# Side-chain preferences of a minibinder against 14-3-3 protein beta/alpha-A-like

The target is 14-3-3 protein beta/alpha-A-like: SCVCYKISQLLCAFCPLSDEIIANSRSSYEAAYVTSKEEMPPTHPIRLGLALNFSVFYYEILGSPEEACKLAKEAFDQAIAELDTLGEDSYKDSTLIMQLLRDNLTLWTSDNQAEEEQEAAE

The starting binder is: MRRIIALILLTQALMILILIFAIKRIKSTDDPEERRRLRRRADRRFEQFEEQQRVFVRILREAQ

Structure prediction before any mutation:
Amino acid sequence: SCVCYKISQLLCAFCPLSDEIIANSRSSYEAAYVTSKEEMPPTHPIRLGLALNFSVFYYEILGSPEEACKLAKEAFDQAIAELDTLGEDSYKDSTLIMQLLRDNLTLWTSDNQAEEEQEAAE
Amino acid sequence: MRRIIALILLTQALMILILIFAIKRIKSTDDPEERRRLRRRADRRFEQFEEQQRVFVRILREAQ
Repeated sequence: SCVCYKISQLLCAFCPLSDEIIANSRSSYEAAYVTSKEEMPPTHPIRLGLALNFSVFYYEILGSPEEACKLAKEAFDQAIAELDTLGEDSYKDSTLIMQLLRDNLTLWTSDNQAEEEQEAAE
Repeated sequence: MRRIIALILLTQALMILILIFAIKRIKSTDDPEERRRLRRRADRRFEQFEEQQRVFVRILREAQ
């Protein structure tokens, strides 16, 4: 929401992104993702959201597009394989996040400047 | 219940971290054409996170 964006803009001026902060963030989110995989089916919106954001972290911050694609593809494929675990109340949430995973994969699997190609109109 | 809330908060903190990184990268780029490209990329990230945020709010409301 607007709150997250405003907080991000404020913090940008005051917070350096140190290697220590990045490494601690990586460790914390890896543990959270492992926990979500142990406790939730692959279609759960929180598990999918962790996979999405962790994959974006790999792509944007760690500069590791192969690992980002691996995470996003694994999460998407596992969700597709278990679509029957979707409840009526959560299927819209789950499929929305699955679409975001797929959108990222489409952008990232185009070699070089995938996002620029997707943004560029003629 | 507390586990779900903790996971959502961690995911939101990660979204904020990613946006901070995107903003700092834009500010450190001098080439106007590259800066414009990075801003469009950041705007797409922001839109993606807004969609996720709506989902997480819904989950939290239902968990009450």

None of these binders has been made or assayed, so every structure and outcome is a prediction.

## The acidic surface around target Glu60

In this model, swapping arginine 37 to lysine and glutamate 50 to lysine appears to leave the binder worse at binding. Its salt bridge at position 37 moves from target Glu116 to Glu115, and position 50 stops grazing target Ser1 and Cys2. Binder Ile20 and Ile23 also lose some packing, which may contribute. The starting sequence remains the template, the best design so far and the basis of the next.

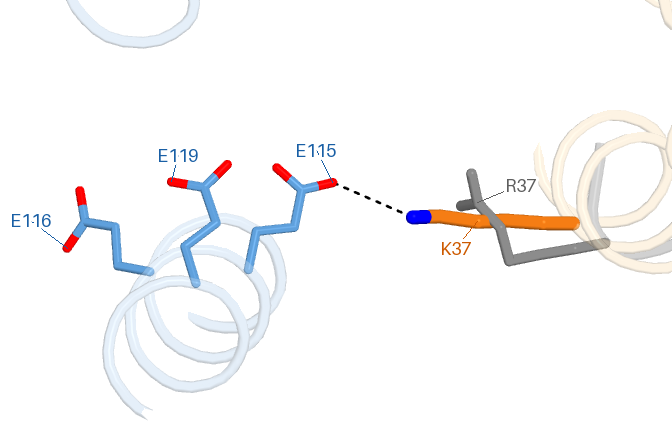
Arginine 37 to lysine is shown near target Glu115 and Glu116, with the old side chain gray, the new orange and the target blue. In every panel, a dashed line is a polar contact in that particular model; only those that persist from model to model count as bonds in the text.

Owing to swaps of arginine 45 to tyrosine and valine 57 to glutamine, the complex is predicted to strengthen. Binder Arg45 forms a salt bridge with target Glu60 and a hydrogen bond with Asn104. The tyrosine keeps the packing on target Val56, lies against Glu60 and hydrogen-bonds to both Glu60 and Trp108. A ring tipped with a hydroxyl plausibly suits this partly polar surface, and position 57 makes no lasting contact, although neither swap is tested alone. Both enter the template.

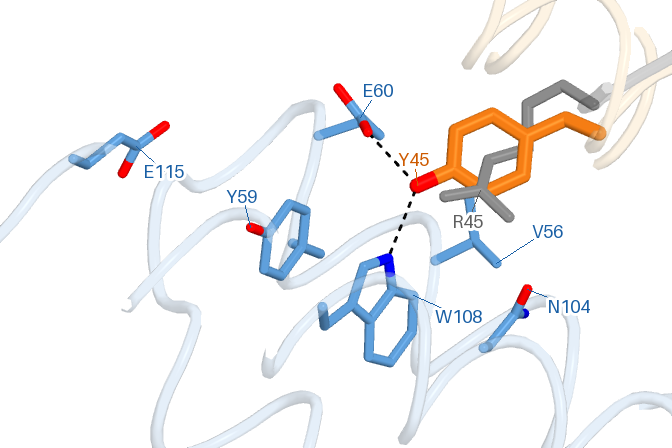
Arginine 45 to tyrosine is shown among target Val56, Glu60, Asn104 and Trp108.

Changing leucine 10 to phenylalanine, tyrosine 45 to isoleucine and arginine 58 to valine likely disfavors complex formation. The phenylalanine adds contact with target Ala32, but the isoleucine side chain cannot hydrogen-bond to target Glu60 or Trp108, and the valine gives up a salt bridge to target Asp93. These polar losses probably outweigh the added packing, and the template stands.

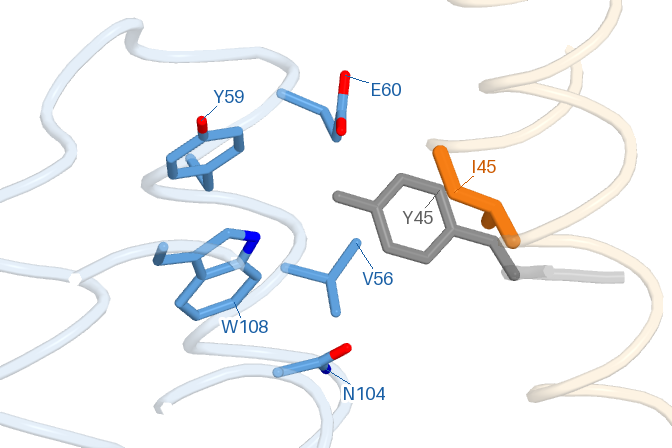
Tyrosine 45 to isoleucine appears beside target Val56, Glu60 and Trp108.

Put simply, swapping isoleucine 18 to glutamate and arginine 41 to glutamate is expected to make the binder stick far less tightly. No reliable complex emerges, so any explanation rests on the template. There, binder Ile18 covers target Val56 and Phe57, while binder Arg41 pairs with target Glu60 and Asp111. The swaps would presumably bury one negative charge and set another against acids.

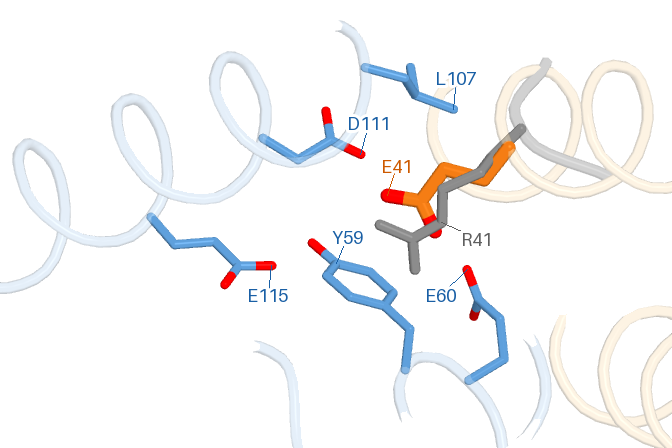
Arginine 41 to glutamate is overlaid on the template's pose near target Glu60 and Asp111.

When the binder takes leucine 19 to phenylalanine, lysine 24 to tyrosine and glutamate 50 to asparagine, predicted affinity falls. Position 19 loses most of its packing against target Cys4 and Ser8, position 24 its hydrogen bonds to the backbone of target Cys12 and Cys15, and position 50 its contact with target Ser1. Their effects cannot be separated, and none is kept.

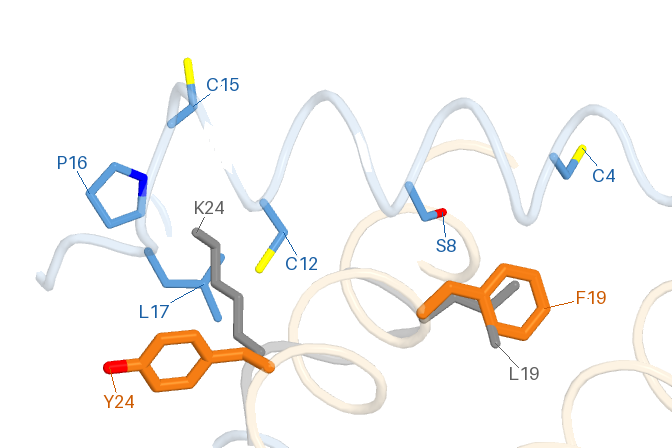
Lysine 24 to tyrosine and leucine 19 to phenylalanine appear with target Cys4, Ser8, Cys12 and Cys15.

In the model, phenylalanine 21 to tyrosine with arginine 41 to lysine leaves binding no better or worse. Either ring rests on target Leu17, Glu60 and Ile61, and the lysine still pairs with target Glu60, though not Asp111. Conserving ring and charge seems sufficient, and the template is unchanged.

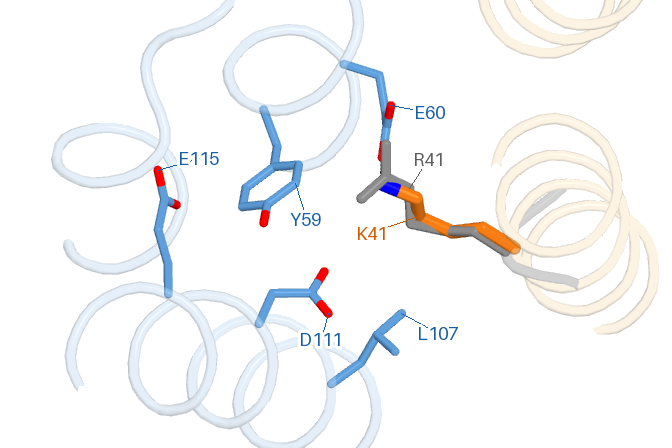
Arginine 41 to lysine is shown with target Glu60, Leu107 and Asp111.

## The nonpolar surface from target Ile46 to Ile61

With isoleucine 8 to serine and phenylalanine 56 to histidine, the modelled complex weakens. The original residues, one from each binder helix, press against target Ile46, whereas their more polar replacements only graze it. Binder Ile4 loses that contact too, suggesting that this target residue needs nonpolar cover.

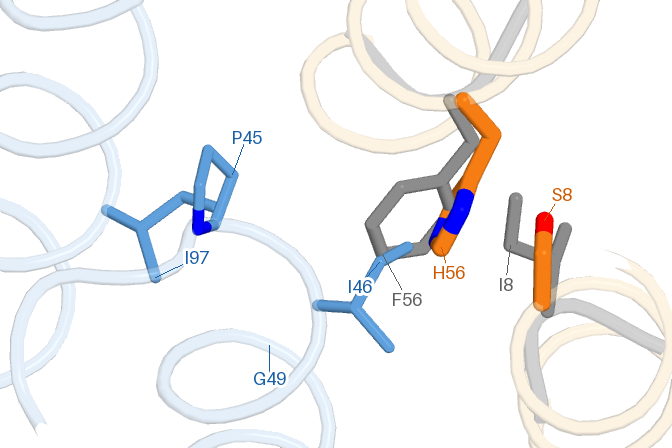
Phenylalanine 56 to histidine and isoleucine 8 to serine appear near target Pro45 and Ile46.

Combining arginine 3 to histidine, isoleucine 18 to tryptophan and glutamate 51 to serine likely works against complex formation. Position 18 leaves target Asn53, Val56 and Phe57 for Glu60 and Ile61, perhaps because the indole is too large for the original site. Position 3 loses its salt bridge to target Glu39, and position 51 now scarcely reaches target Leu96.

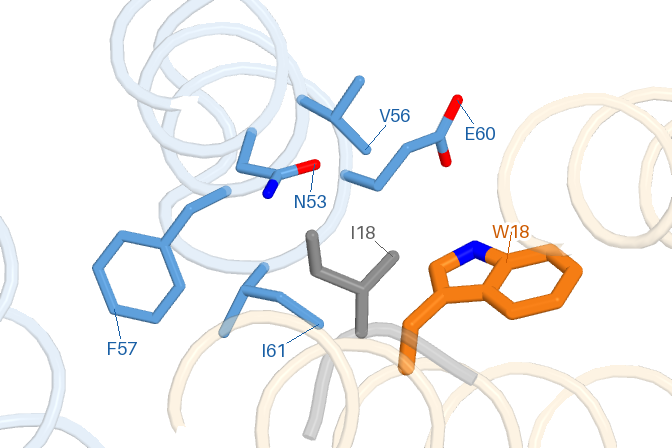
Isoleucine 18 to tryptophan is shown among target Val56, Phe57, Glu60 and Ile61.

Swapping leucine 17 to glycine, arginine 41 to lysine and glutamate 50 to leucine is predicted to loosen the binder's hold greatly. Glycine has no side chain to set against target Phe57 and Ile61 and tends to destabilize helices. Position 50 loses target Ser1, and the whole binder shifts. Since Lys41 is tolerated in an earlier design, the other two swaps are the likelier causes.

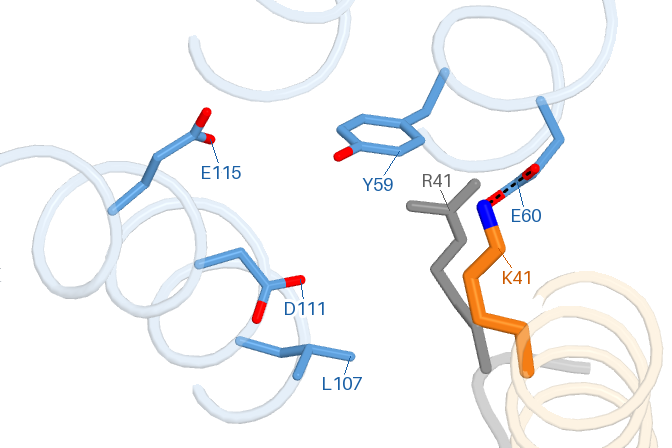
Arginine 41 to lysine appears near target Glu60 and Asp111.

With isoleucine 16 to aspartate, leucine 17 to isoleucine and isoleucine 20 to leucine in the binder, computed affinity drops. The aspartate loses what little contact position 16 had. Binder Ile17 meets the target's Leu17 instead of Phe57 and Ile61, and position 20 trades packing on target Ser8, Leu11, Cys12 and Leu17 for glancing contacts. Side-chain branching may therefore matter even at equal size. The template stays the same.

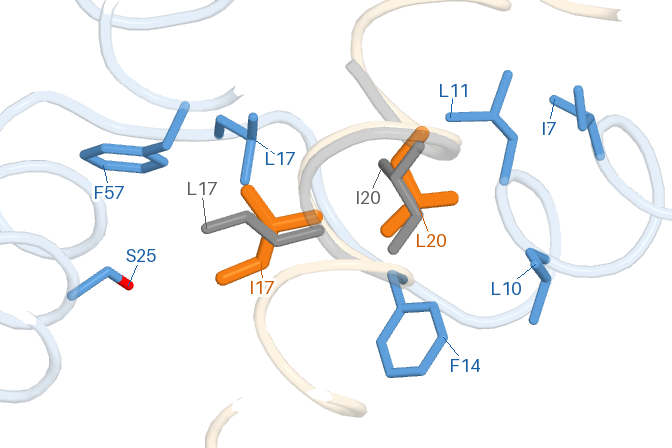
Isoleucine 20 to leucine and leucine 17 to isoleucine appear with target Leu11, Leu17 and Phe57.

## Target Tyr29, Asn53 and their surroundings

Arginine 3 to alanine together with leucine 14 to methionine appears to leave modelled binding about the same. Methionine, flexible and nonpolar, reproduces the leucine's packing against target Tyr29, Asn53, Phe54 and Phe57. The alanine removes the salt bridge to target Glu39, which thus seems dispensable.

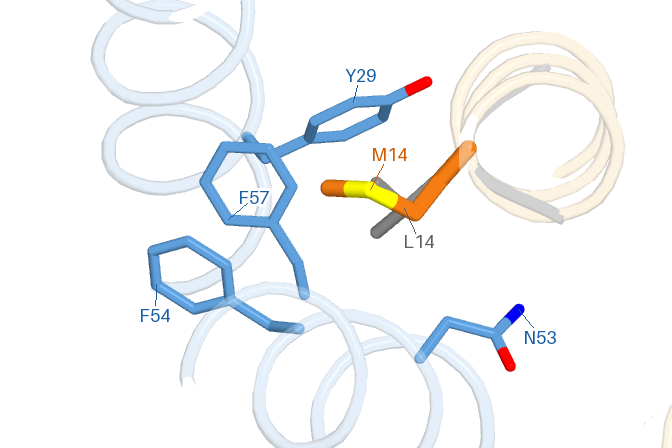
Leucine 14 to methionine is shown among target Tyr29, Asn53, Phe54 and Phe57.

After swaps of leucine 14 to methionine, lysine 24 to alanine and arginine 41 to lysine, the predicted complex stays about as stable as before. The methionine again fills the leucine's site, and binder Lys41 pairs with target Glu60 and Asp111. The alanine forfeits the hydrogen bonds to target Cys12 and Cys15 at no evident cost. Neither methionine design replaces the template.

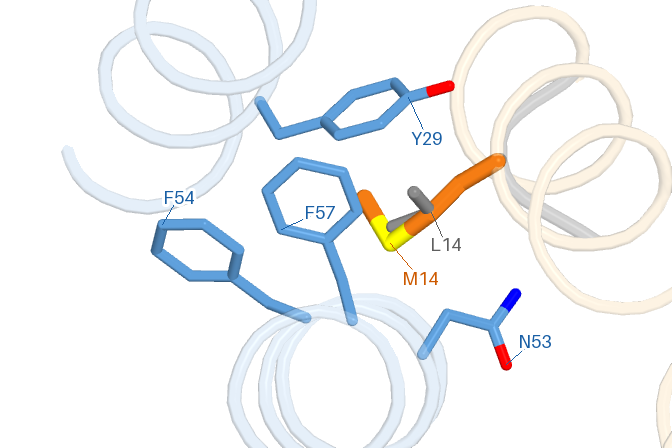
Target Tyr29, Asn53, Phe54 and Phe57 are drawn with leucine 14 to methionine.

Changing isoleucine 8 to valine, glutamine 48 to glutamate and glutamate 51 to aspartate likely disfavors complex formation severely. The binder cannot be placed with confidence, so its new contacts are unknown. In the template, binder Gln48 lies on target Leu100 and hydrogen-bonds to Asn104, where a charge may be costly. Shortening positions 8 and 51 could also loosen their packing on target Ile46 and Leu96, respectively.

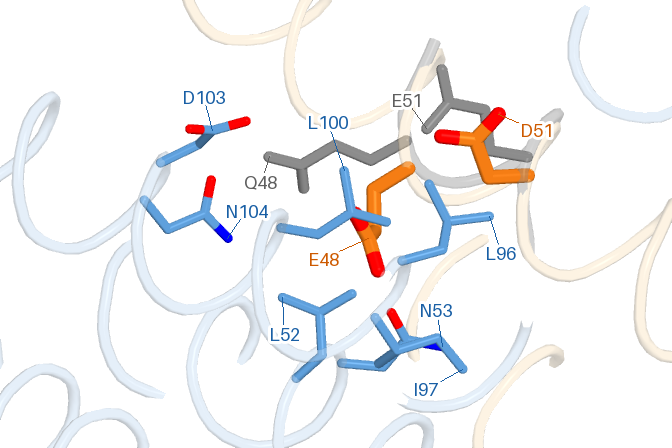
Glutamine 48 to glutamate and glutamate 51 to aspartate are overlaid on the template's pose near target Leu96, Leu100 and Asn104.

Together, isoleucine 4 to glutamine, leucine 10 to phenylalanine and threonine 11 to asparagine are predicted to make the binder stick more tightly. The glutamine retains contact with target Ile46. The phenylalanine spans target Tyr29 and Ala32, though a backbone hydrogen bond to Tyr29 is lost. Where the threonine only leans on target Asn53, the asparagine hydrogen-bonds to it and reaches target Leu50. Broader packing and a well-placed amide may both help, and all three swaps join the template.

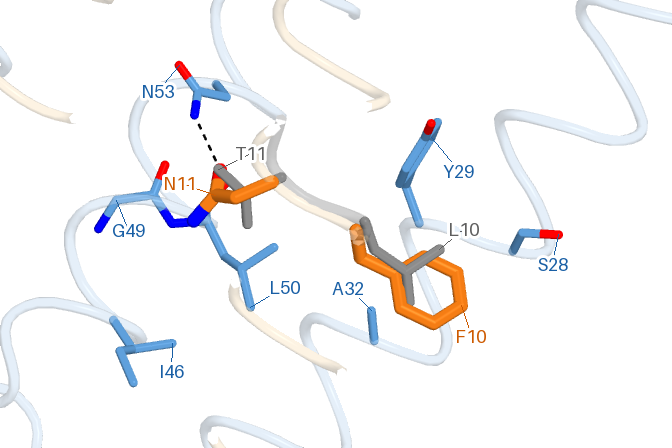
Threonine 11 to asparagine and leucine 10 to phenylalanine appear with target Tyr29, Ala32, Leu50 and Asn53.

When this template receives arginine 3 to lysine and glutamine 48 to alanine, predicted affinity holds. The lysine preserves the salt bridge to target Glu39, and the alanine still touches target Leu100 without bonding to Asn104. That hydrogen bond therefore seems unnecessary, although neither swap is carried forward.

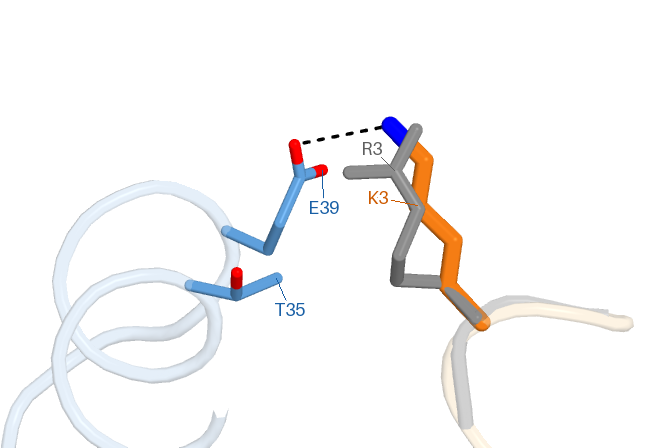
Arginine 3 to lysine is shown beside target Thr35 and Glu39.

## The middle of the binder's first helix

In this model, isoleucine 16 to leucine, isoleucine 18 to valine and arginine 44 to lysine leave the binder far worse at binding. Position 18 loses target Asn53, Val56 and Phe57, and position 44 loses target Leu107. The binder moves, taking position 16 from near target Cys4 and Ser8 to Leu50. Valine may be too short to anchor the helix, but its effect is not isolated.

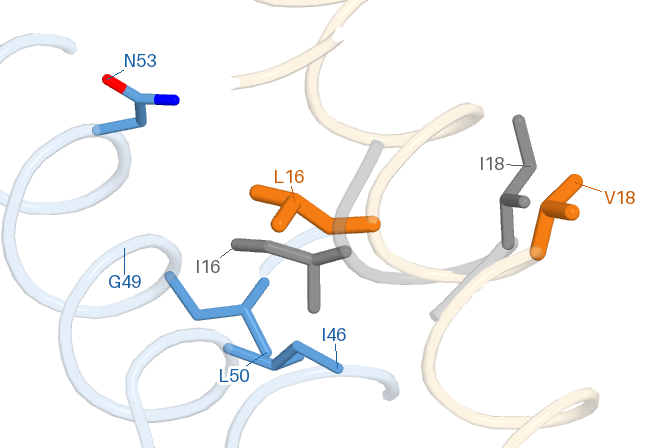
Isoleucine 18 to valine and isoleucine 16 to leucine appear near target Leu50 and Asn53, with the template overlaid on the new pose.

Owing to phenylalanine 10 to tyrosine, leucine 17 to lysine and phenylalanine 46 to tyrosine, the complex is expected to weaken. Binder Tyr10 adds target Ser28, and position 46 moves from target Tyr5 to Lys6 and Leu10. The new lysine keeps target Phe57 and Ile61 and gains hydrogen bonds to the target backbone. These contacts do not readily explain the decline, though a charge on a nonpolar surface may carry a penalty.

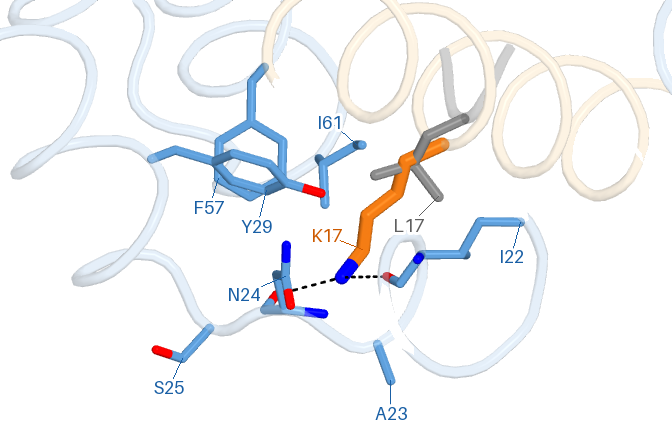
Leucine 17 to lysine is shown among target Ile22, Asn24, Tyr29, Phe57 and Ile61.

Swapping methionine 15 to arginine and glutamate 50 to leucine likely disfavors complex formation strongly. The arginine hydrogen-bonds to target Asn53, which the methionine only brushes, while position 50 loses faint contacts with target Ser1 and Cys2. So large an effect is not evident from these contacts. Burying the arginine's charge is one possible cause, but every design that replaces binder Glu50 also fares worse.

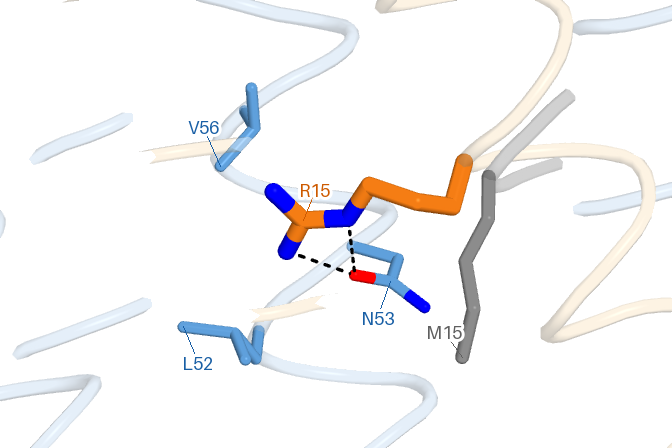
Methionine 15 to arginine appears beside target Leu52, Asn53 and Val56.

## The interface as a whole

The best design carries Gln4, Phe10, Asn11, Tyr45 and Gln57, and is predicted to bind far better than the starting binder. Its sequence is: MRRQIALILFNQALMILILIFAIKRIKSTDDPEERRRLRRRADRYFEQFEEQQRVFQRILREAQ

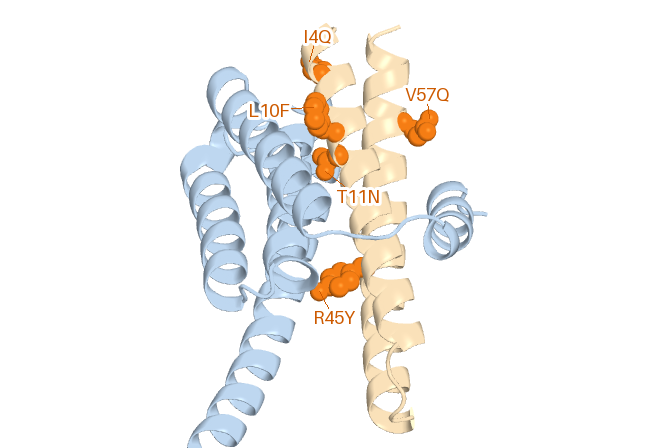
The final complex is shown with the target pale blue, the binder pale orange and the side chains that differ from the start as orange spheres.

The predictions favor a closely fitted nonpolar core, although grouped swaps make each assignment an inference. Binder Leu17 and Ile18 cover the surface around target Phe57, binder Ile8 and Phe56 cover target Ile46, and binder Ile20 rests against target Leu11 and Cys12. Position 14 accepts leucine or methionine, and position 21 phenylalanine or tyrosine.

Around this core, the favored binder sets Phe10 against target Tyr29 and Ala32 and uses neutral hydrogen-bonding side chains: Asn11 for target Asn53, and Tyr45 for target Glu60 and Trp108. It keeps a positive charge at position 41 and may benefit from retaining Glu50 and Arg58, whereas positions 3, 24 and 48 tolerate alanine. The predictions argue against new charges at binder positions 15 to 18, acids at 41 or 48, changes of size or branching at 17 and 18, and polar replacements at 8 and 56.